The target is the co-chaperone DjlA N-terminal domain-containing protein from Bacteroidota, possibly just one domain of it.

Target sequence: MSTSPKGRSIKLEHFANLVALAYSDNFLDEQEQAFLSERAEEYGLPADEVQKLIKTADELKFIVPLNEEEKEEQLSDIVYMAMIDGDVHEKEYQLCLAIAEKLGFRKKDLDYVIELTKKLWS

Starting minibinder sequence: MSRRAAEIRERQIEAESAPRPLRVMRRIVRSHIRFKRRHGMYTPRSLRNSERVLRDAEDFAIEKQREARAAQ

Backbone model:
Amino acid sequence: MSTSPKGRSIKLEHFANLVALAYSDNFLDEQEQAFLSERAEEYGLPADEVQKLIKTADELKFIVPLNEEEKEEQLSDIVYMAMIDGDVHEKEYQLCLAIAEKLGFRKKDLDYVIELTKKLWS
Amino acid sequence: MSRRAAEIRERQIEAESAPRPLRVMRRIVRSHIRFKRRHGMYTPRSLRNSERVLRDAEDFAIEKQREARAAQ
């Protein structure tokens, strides 16, 4: 497992990206907060670091990870977070698309993933 | 030649890209199963549906590989 250039764990940087994206409209709703809390627990992140990131969410910027595994993990979490209620709304779709393209995924790749994710909720 | 070569190139790109959505879907399905377990919504029918969705993704990736080989 590699660490980031600044010594922060790869999982903590991944989590910071999720916080930045969830806060992109200057609001974290209750479902997003629950998802982020569950993800932090699954990654075993220190609670004090998680709280610090959430408190400074407006200062966080999405940083494109360098390797393919992290890109795939980022997209999976972003799509699932956007669709936690079973659907994706237009504003959330446009955000997912912008990030997917930065991660090197094509629009058709994202659209396919969203289509299959909807079927998980049916 | 250029039309045919473009078709072959496009199919190769598609085949190389097809595993990426599959790997993303595997991660999403894992997250969904954990969500269901955490929230008490895990059932045999729900698991079977998740398996069907993954099977569809696997079939799609296989088909794109097959199309790339057929174009060579």
């Amino acid at each position: 497992m590699s660490t980031s250039p600044k010594g922060r764990s790869i999982k903590l940087e991944h989590f910071a990206n999720l916080v930045a994206l969830a806060y992109s409209d200057n609001f974290l709703d209750e479902q997003e907060q629950a998802f982020l809390s569950e993800r932090a627990e699954e990654y075993g992140l220190p609670a004090d670091e998680v709280q610090k990131l959430i408190k400074t969410a407006d200062e966080l910027k999405f940083i494109v990870p360098l390797n393919e595994e992290e890109k795939e993990e980022q997209l999976s979490d972003i799509v699932y977070m956007a669709m936690i209620d079973g659907d994706v709304h237009e504003k959330e779709y446009q955000l997912c698309l912008a990030i997917a393209e930065k991660l090197g995924f094509r629009k058709k790749d994202l659209d396919y993933v969203i289509e299959l994710t909807k079927k998980l909720w049916s | 030649m250029s039309r045919r070569a473009a078709e072959i190139r496009e199919r190769q790109i598609e085949a190389e890209s097809a595993p990426r959505p599959l790997r993303v879907m595997r991660r999403i399905v894992r997250s969904h199963i954990r969500f269901k377990r955490r929230h008490g919504m895990y059932t045999p029918r729900s698991l079977r549906n998740s398996e069907r969705v993954l099977r569809d993704a696997e079939d799609f990736a296989i088909e794109k590989q097959r199309e790339a080989r057929a174009a060579q």

All structures and binding outcomes here are computational estimates, and none has been measured.

Suppose the binder has S to D at position 31 and H to L at position 32. S31 hydrogen-bonds to target R39, while H32 touches target Y80, L120 and W121. Is it predicted to be a poorer binder?

Yes, a far poorer one, so the starting design stays. The mutant cannot be placed reliably on the target. Either the added charge or the loss of histidine's hydrogen bonds could be responsible.

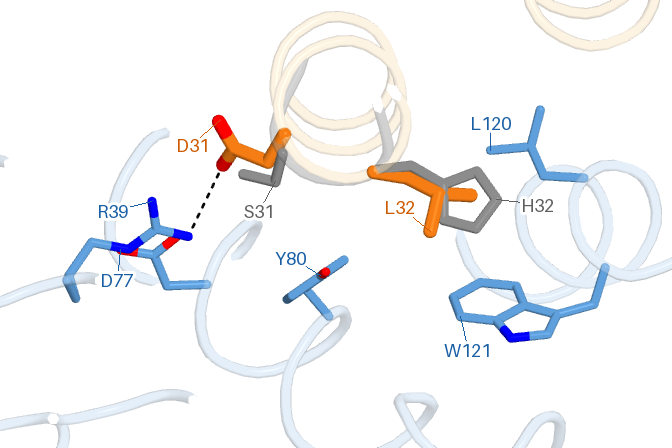
S to D at position 31 and H to L at position 32, with old side chains gray, new ones orange, and target R39, D77, Y80, L120 and W121 blue. Here and below, any dashes link polar atoms that lie close in one sampled model; a bond that most other predictions lack is treated as absent in the text.

Binder E14 pairs with target R106 and K108, binder F35 rests on target I84 and W121, and binder D56 hydrogen-bonds to target Y112. Which prediction fits E to W at position 14, F to W at position 35 and D to Q at position 56: better, worse or tie?

A tie, and none is kept. W35 spreads onto target A34, F35, E38 and Y80, perhaps offsetting the bonds lost at the other positions.

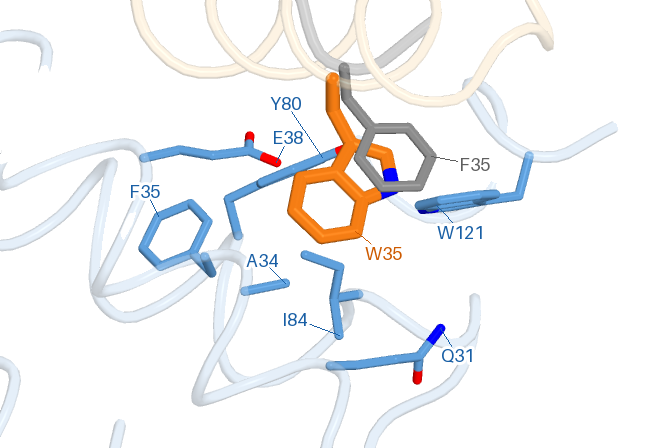
F to W at position 35, near target F35, Y80, I84 and W121.

Binder I28 sits against target S76 and V79. Is I to L at position 28 predicted to be deleterious?

Yes, severely, and it is dropped. Leucine keeps those neighbours and adds target Y80 and T117, while binder E14 loses its salt bridges. The local contacts do not explain the drop, though different branching may shift the helix.

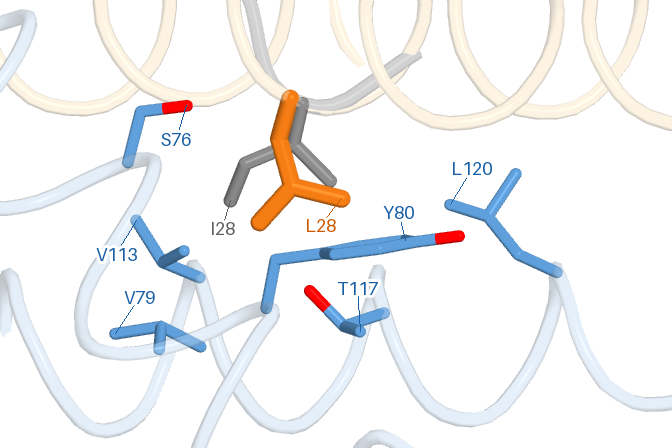
I to L at position 28, near target S76, V79, Y80 and T117.

Binder S17 grazes target R106, binder F60 lies on target Y112, and binder Q65 has no steady partner. With S to E at position 17, F to Y at position 60 and Q to M at position 65, does predicted binding get stronger?

Yes, and this becomes the best design so far. E17 leans on target R106 despite nearby target D109, Y60 stays on target Y112, and M65 remains free. Attraction to the arginine may help, but no change is isolated.

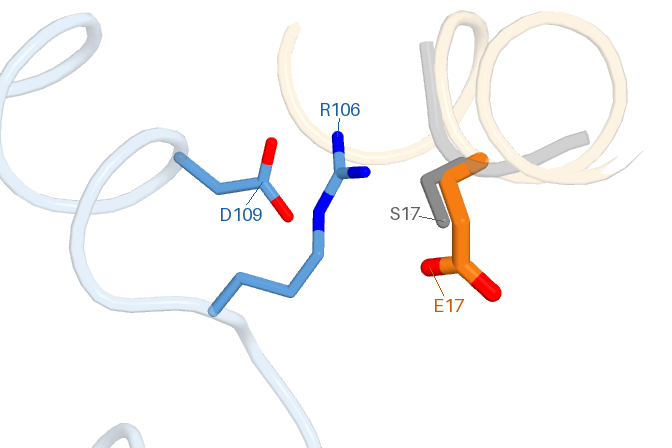
S to E at position 17, near target R106 and D109.

Is predicted binding lower or higher after Y to F at position 42, a binder loop residue without lasting target contact?

Neither, so the best design so far stands. F42 also stays off the target, which suggests that the hydroxyl matters little.

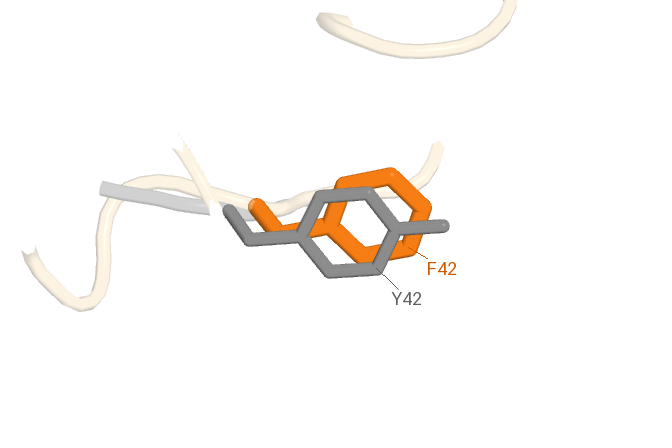
Y to F at position 42, with no target residue close enough to show.

Suppose Y to F at position 42 comes with R to E at position 52, where arginine brushes target S122. Is the binder expected to be poorer?

No, better, and both are kept. Neither new residue holds the target, but binder K36 gains target W121, and binder N49 gains target L120 and S122. Since F42 alone ties, the charge reversal probably helps, perhaps by settling the second helix.

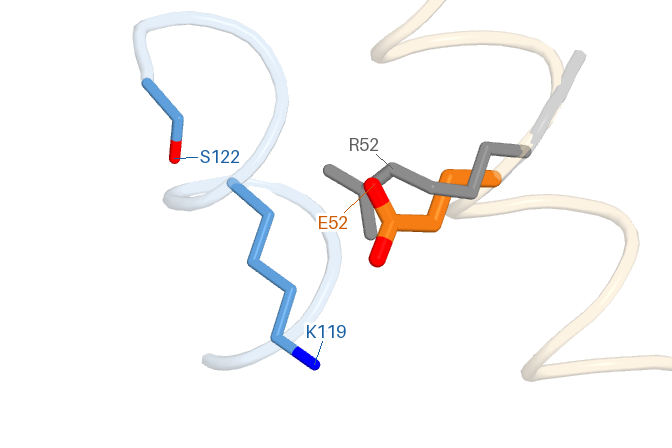
R to E at position 52, near target K119 and S122.

Binder R20 forms a salt bridge with target E68 and touches target G104 and F105. Is R to Q at position 20 deleterious to predicted binding?

Yes, so arginine stays. Glutamine only skims target E72 and F105, and binder E14 and E17 lose their hold on target R106. These losses together may explain the decline.

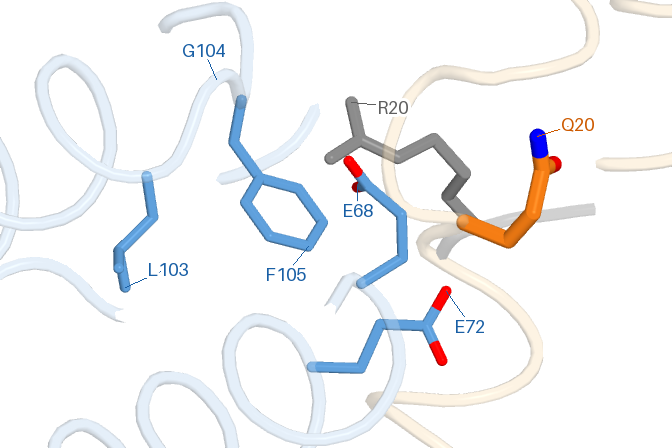
R to Q at position 20, near target E68, E72, G104 and F105.

Binder R20 pairs with target E68, binder F35 covers the patch around target E38 and I84, and binder Y60 meets target Y112. Do R to K at position 20, F to D at position 35 and Y to H at position 60 strengthen modelled binding?

No, it stays about the same, and none is kept. K20 retains the salt bridge and H60 the ring contact. D35 hydrogen-bonds to target Y80, possibly balancing repulsion from target E38.

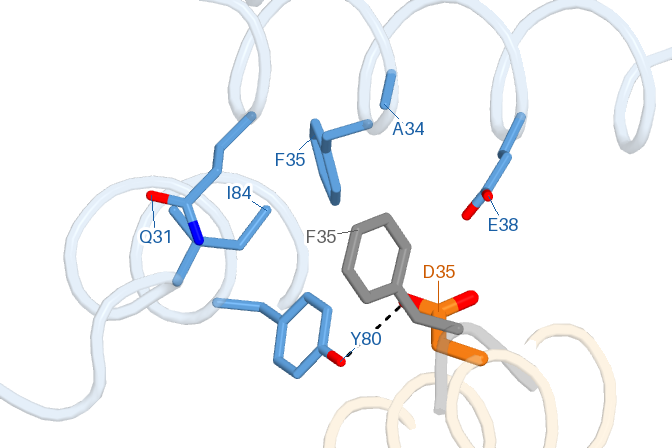
F to D at position 35, near target E38, Y80 and I84.

Binder I13 lightly touches target R106, and binder R34 pairs with target E42. Is predicted binding lower or higher after I to Y at position 13 and R to L at position 34?

Far lower, so both are discarded. Neither new residue makes steady contact, and binder E14 also loses its salt bridges. Lost charge pairing is a plausible cause, though neither change is tested alone.

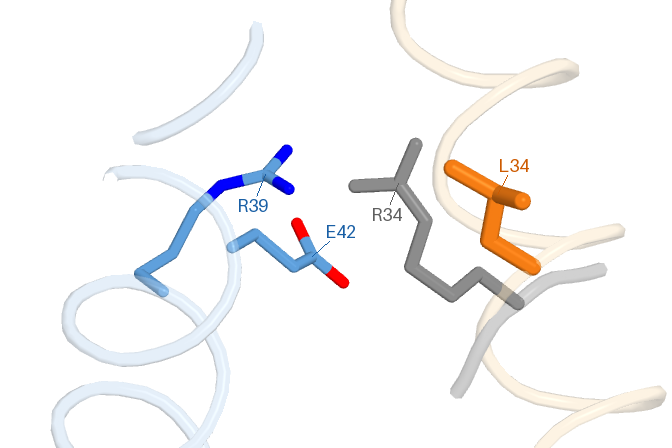
R to L at position 34, near target R39 and E42.

Suppose the binder has P to L at position 21, where proline lies against target D109 and Y112. Is it predicted to be poorer?

No, better, making this the best design so far. Leucine keeps both contacts and reaches target F105, while binder E10 gains salt bridges to target R106 and K108. Added hydrophobic packing and a more regular helix may both contribute.

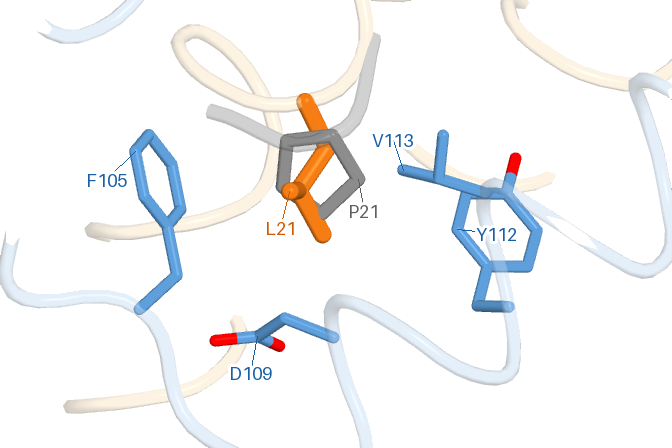
P to L at position 21, near target F105, D109 and Y112.

Binder F35 now touches target A34, F35, E38 and I84. Is the prediction for F to W at position 35 alone better, worse or a tie?

A tie, so phenylalanine stays. Tryptophan adds target Y80 to the same contacts, but extra bulk here apparently earns little.

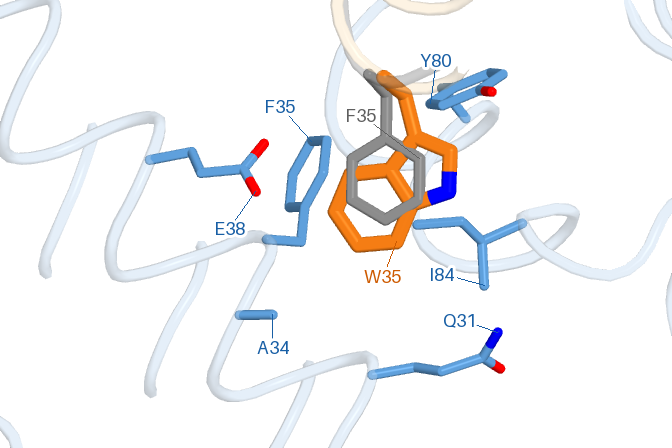
F to W at position 35, near target A34, F35, Y80 and I84.

Binder V24 nestles among target E72, L75, S76, F105 and V113, binder R30 pairs with target E42, and binder F35 covers its usual patch. Are V to M at position 24, R to H at position 30 and F to S at position 35 predicted to be deleterious?

No, together they are neutral, and none is kept. M24 retains most of valine's packing, H30 loses the salt bridge, and S35 scarcely reaches the target. The contacts given up seem dispensable.

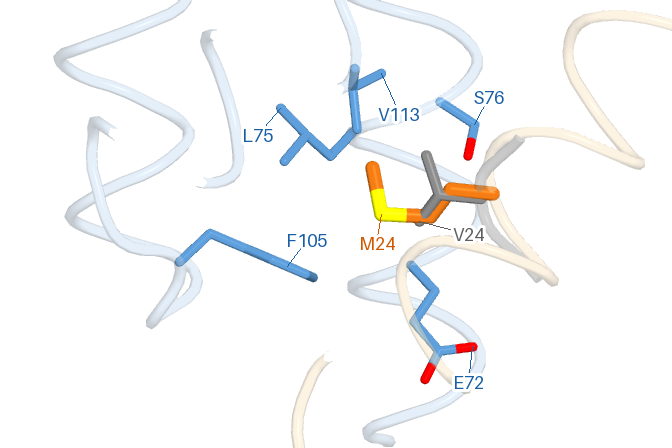
V to M at position 24, near target L75, S76, F105 and V113.

Binder R20 pairs with target E68 and E72, binder F35 reaches target I84, and binder R45 hydrogen-bonds to target S122. With R to L at position 20, F to M at position 35 and R to L at position 45, is stronger binding expected?

No, about the same, so the best design so far stands. L20 rests on target E72, M35 covers much of the old patch, and L45 loses the hydrogen bond. New salt bridges from binder E17 and R34 may compensate.

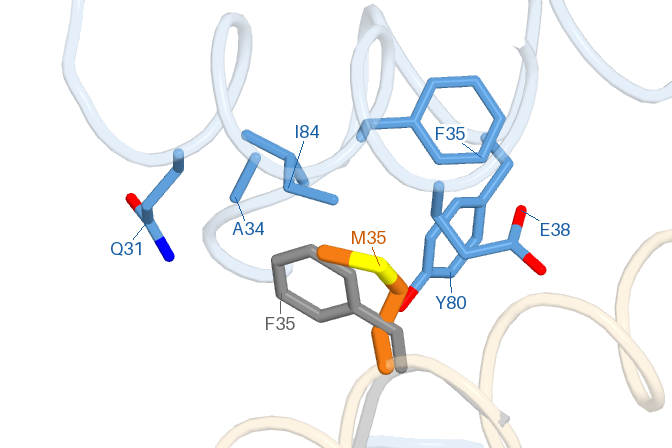
F to M at position 35, near target A34, F35, E38 and Y80.

Binder R20 and V24 both touch target E72 and F105, and binder Y60 meets target Y112. Is computed binding lower or higher after R to A at position 20, V to G at position 24 and Y to H at position 60?

Essentially the same, and none is kept. A20 touches target E72, G24 keeps only a backbone hydrogen bond to target S76, and H60 stays on target Y112. The contacts do not explain why so much trimming is tolerated.

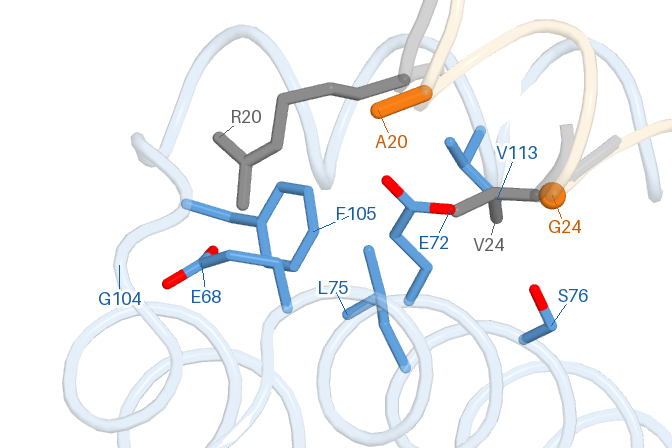
R to A at position 20 and V to G at position 24, near target E68, E72, S76 and F105.

Suppose the binder has E to P at position 14 and V to K at position 29. E14 pairs with target K108, and V29 grazes target L120. Is it predicted to be poorer?

Yes, far poorer, and both are dropped. The new residues hardly touch the target, and binder positions 10, 14 and 20 lose salt bridges. Proline may distort the helix, or lysine may sit badly beside hydrophobic target L120.

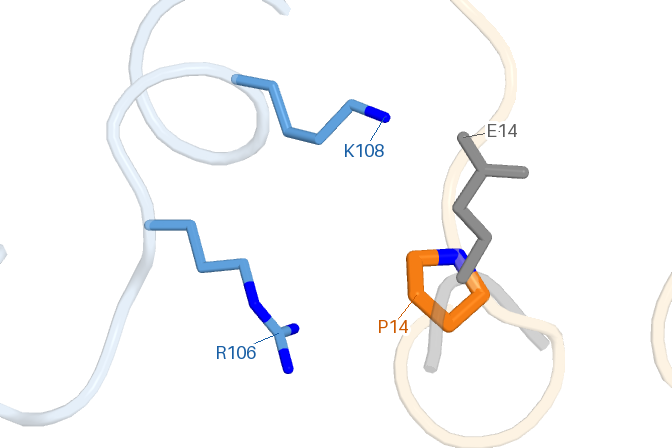
E to P at position 14, near target R106 and K108.

Binder E17 lies near like-charged target D109, and binder H32 contacts target Y80, L120 and W121. Which prediction fits E to Y at position 17 with H to N at position 32: better, worse or tie?

A tie, so neither is kept. Y17 lies across target R106 and D109 and hydrogen-bonds to the backbone of target G104. N32 loses target W121 but keeps the hydrogen bond to target Y80, which may make it an adequate substitute.

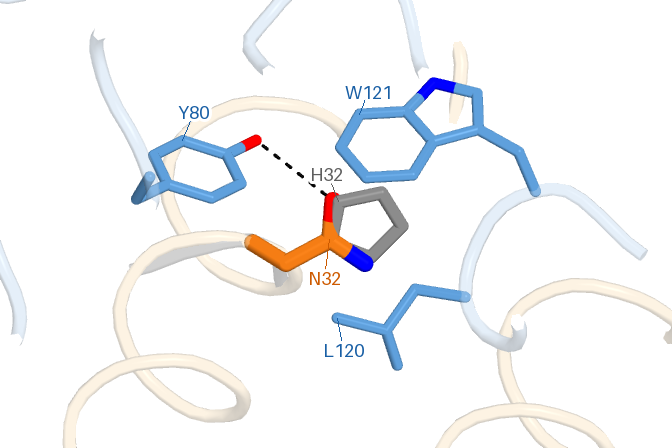
H to N at position 32, near target Y80, L120 and W121.

Is V to N at position 24, where the binder's valine fits against target L75, F105 and V113, predicted to be deleterious?

Yes, so valine stays. N24 rests only on target E73, and binder R20 and L21 lose target F105. Since mutants with methionine or glycine here tie, the likely problem is a polar amide at a largely hydrophobic site, rather than size.

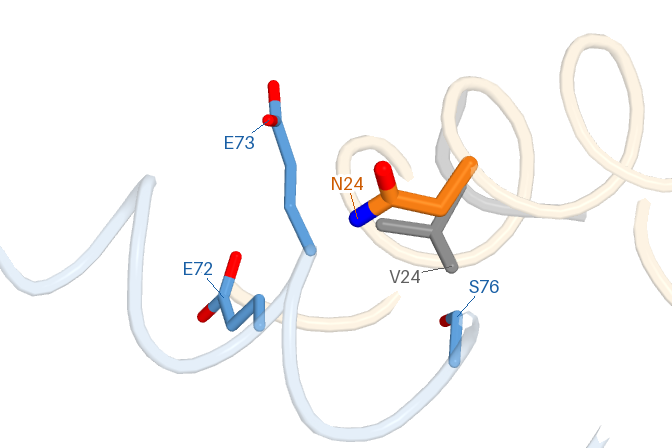
V to N at position 24, with the old binder laid onto the new pose, near target E72, E73 and S76.

The best design overall, predicted to bind far better than the start and with a confidently modelled interface, carries E17, L21, F42, E52, Y60 and M65.

Final sequence: MSRRAAEIRERQIEAEEAPRLLRVMRRIVRSHIRFKRRHGMFTPRSLRNSEEVLRDAEDYAIEKMREARAAQ

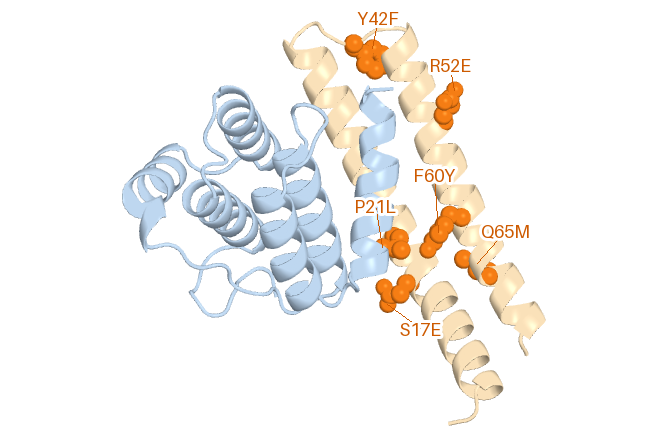
The final complex, with the target pale blue, the binder pale orange and side chains that differ from the start as orange spheres.

The predictions favor a hydrophobic stripe on the binder's first helix: L21 and V24 against target F105, M25 against target V113 and L116, and isoleucine rather than leucine at position 28. Beside it, binder S31 and H32 supply hydrogen bonds to target R39 and Y80. On the second helix, V53 and an aromatic residue at position 60 cover target L116, L120 and Y112, and glutamate is favored over arginine at position 52, at least alongside binder F42.

Complementary charges surround this core. Binder E10 and E14 face target R106 and K108, while binder R20, R23, R34 and R38 face target glutamates. Position 35 accepts varied side chains, as does position 20 in combined mutants.

The predictions disfavor asparagine at position 24 and glutamine at position 20. They also strongly disfavor the binder pairs D31 with L32, Y13 with L34, and P14 with K29, though each member's share of the harm is unknown.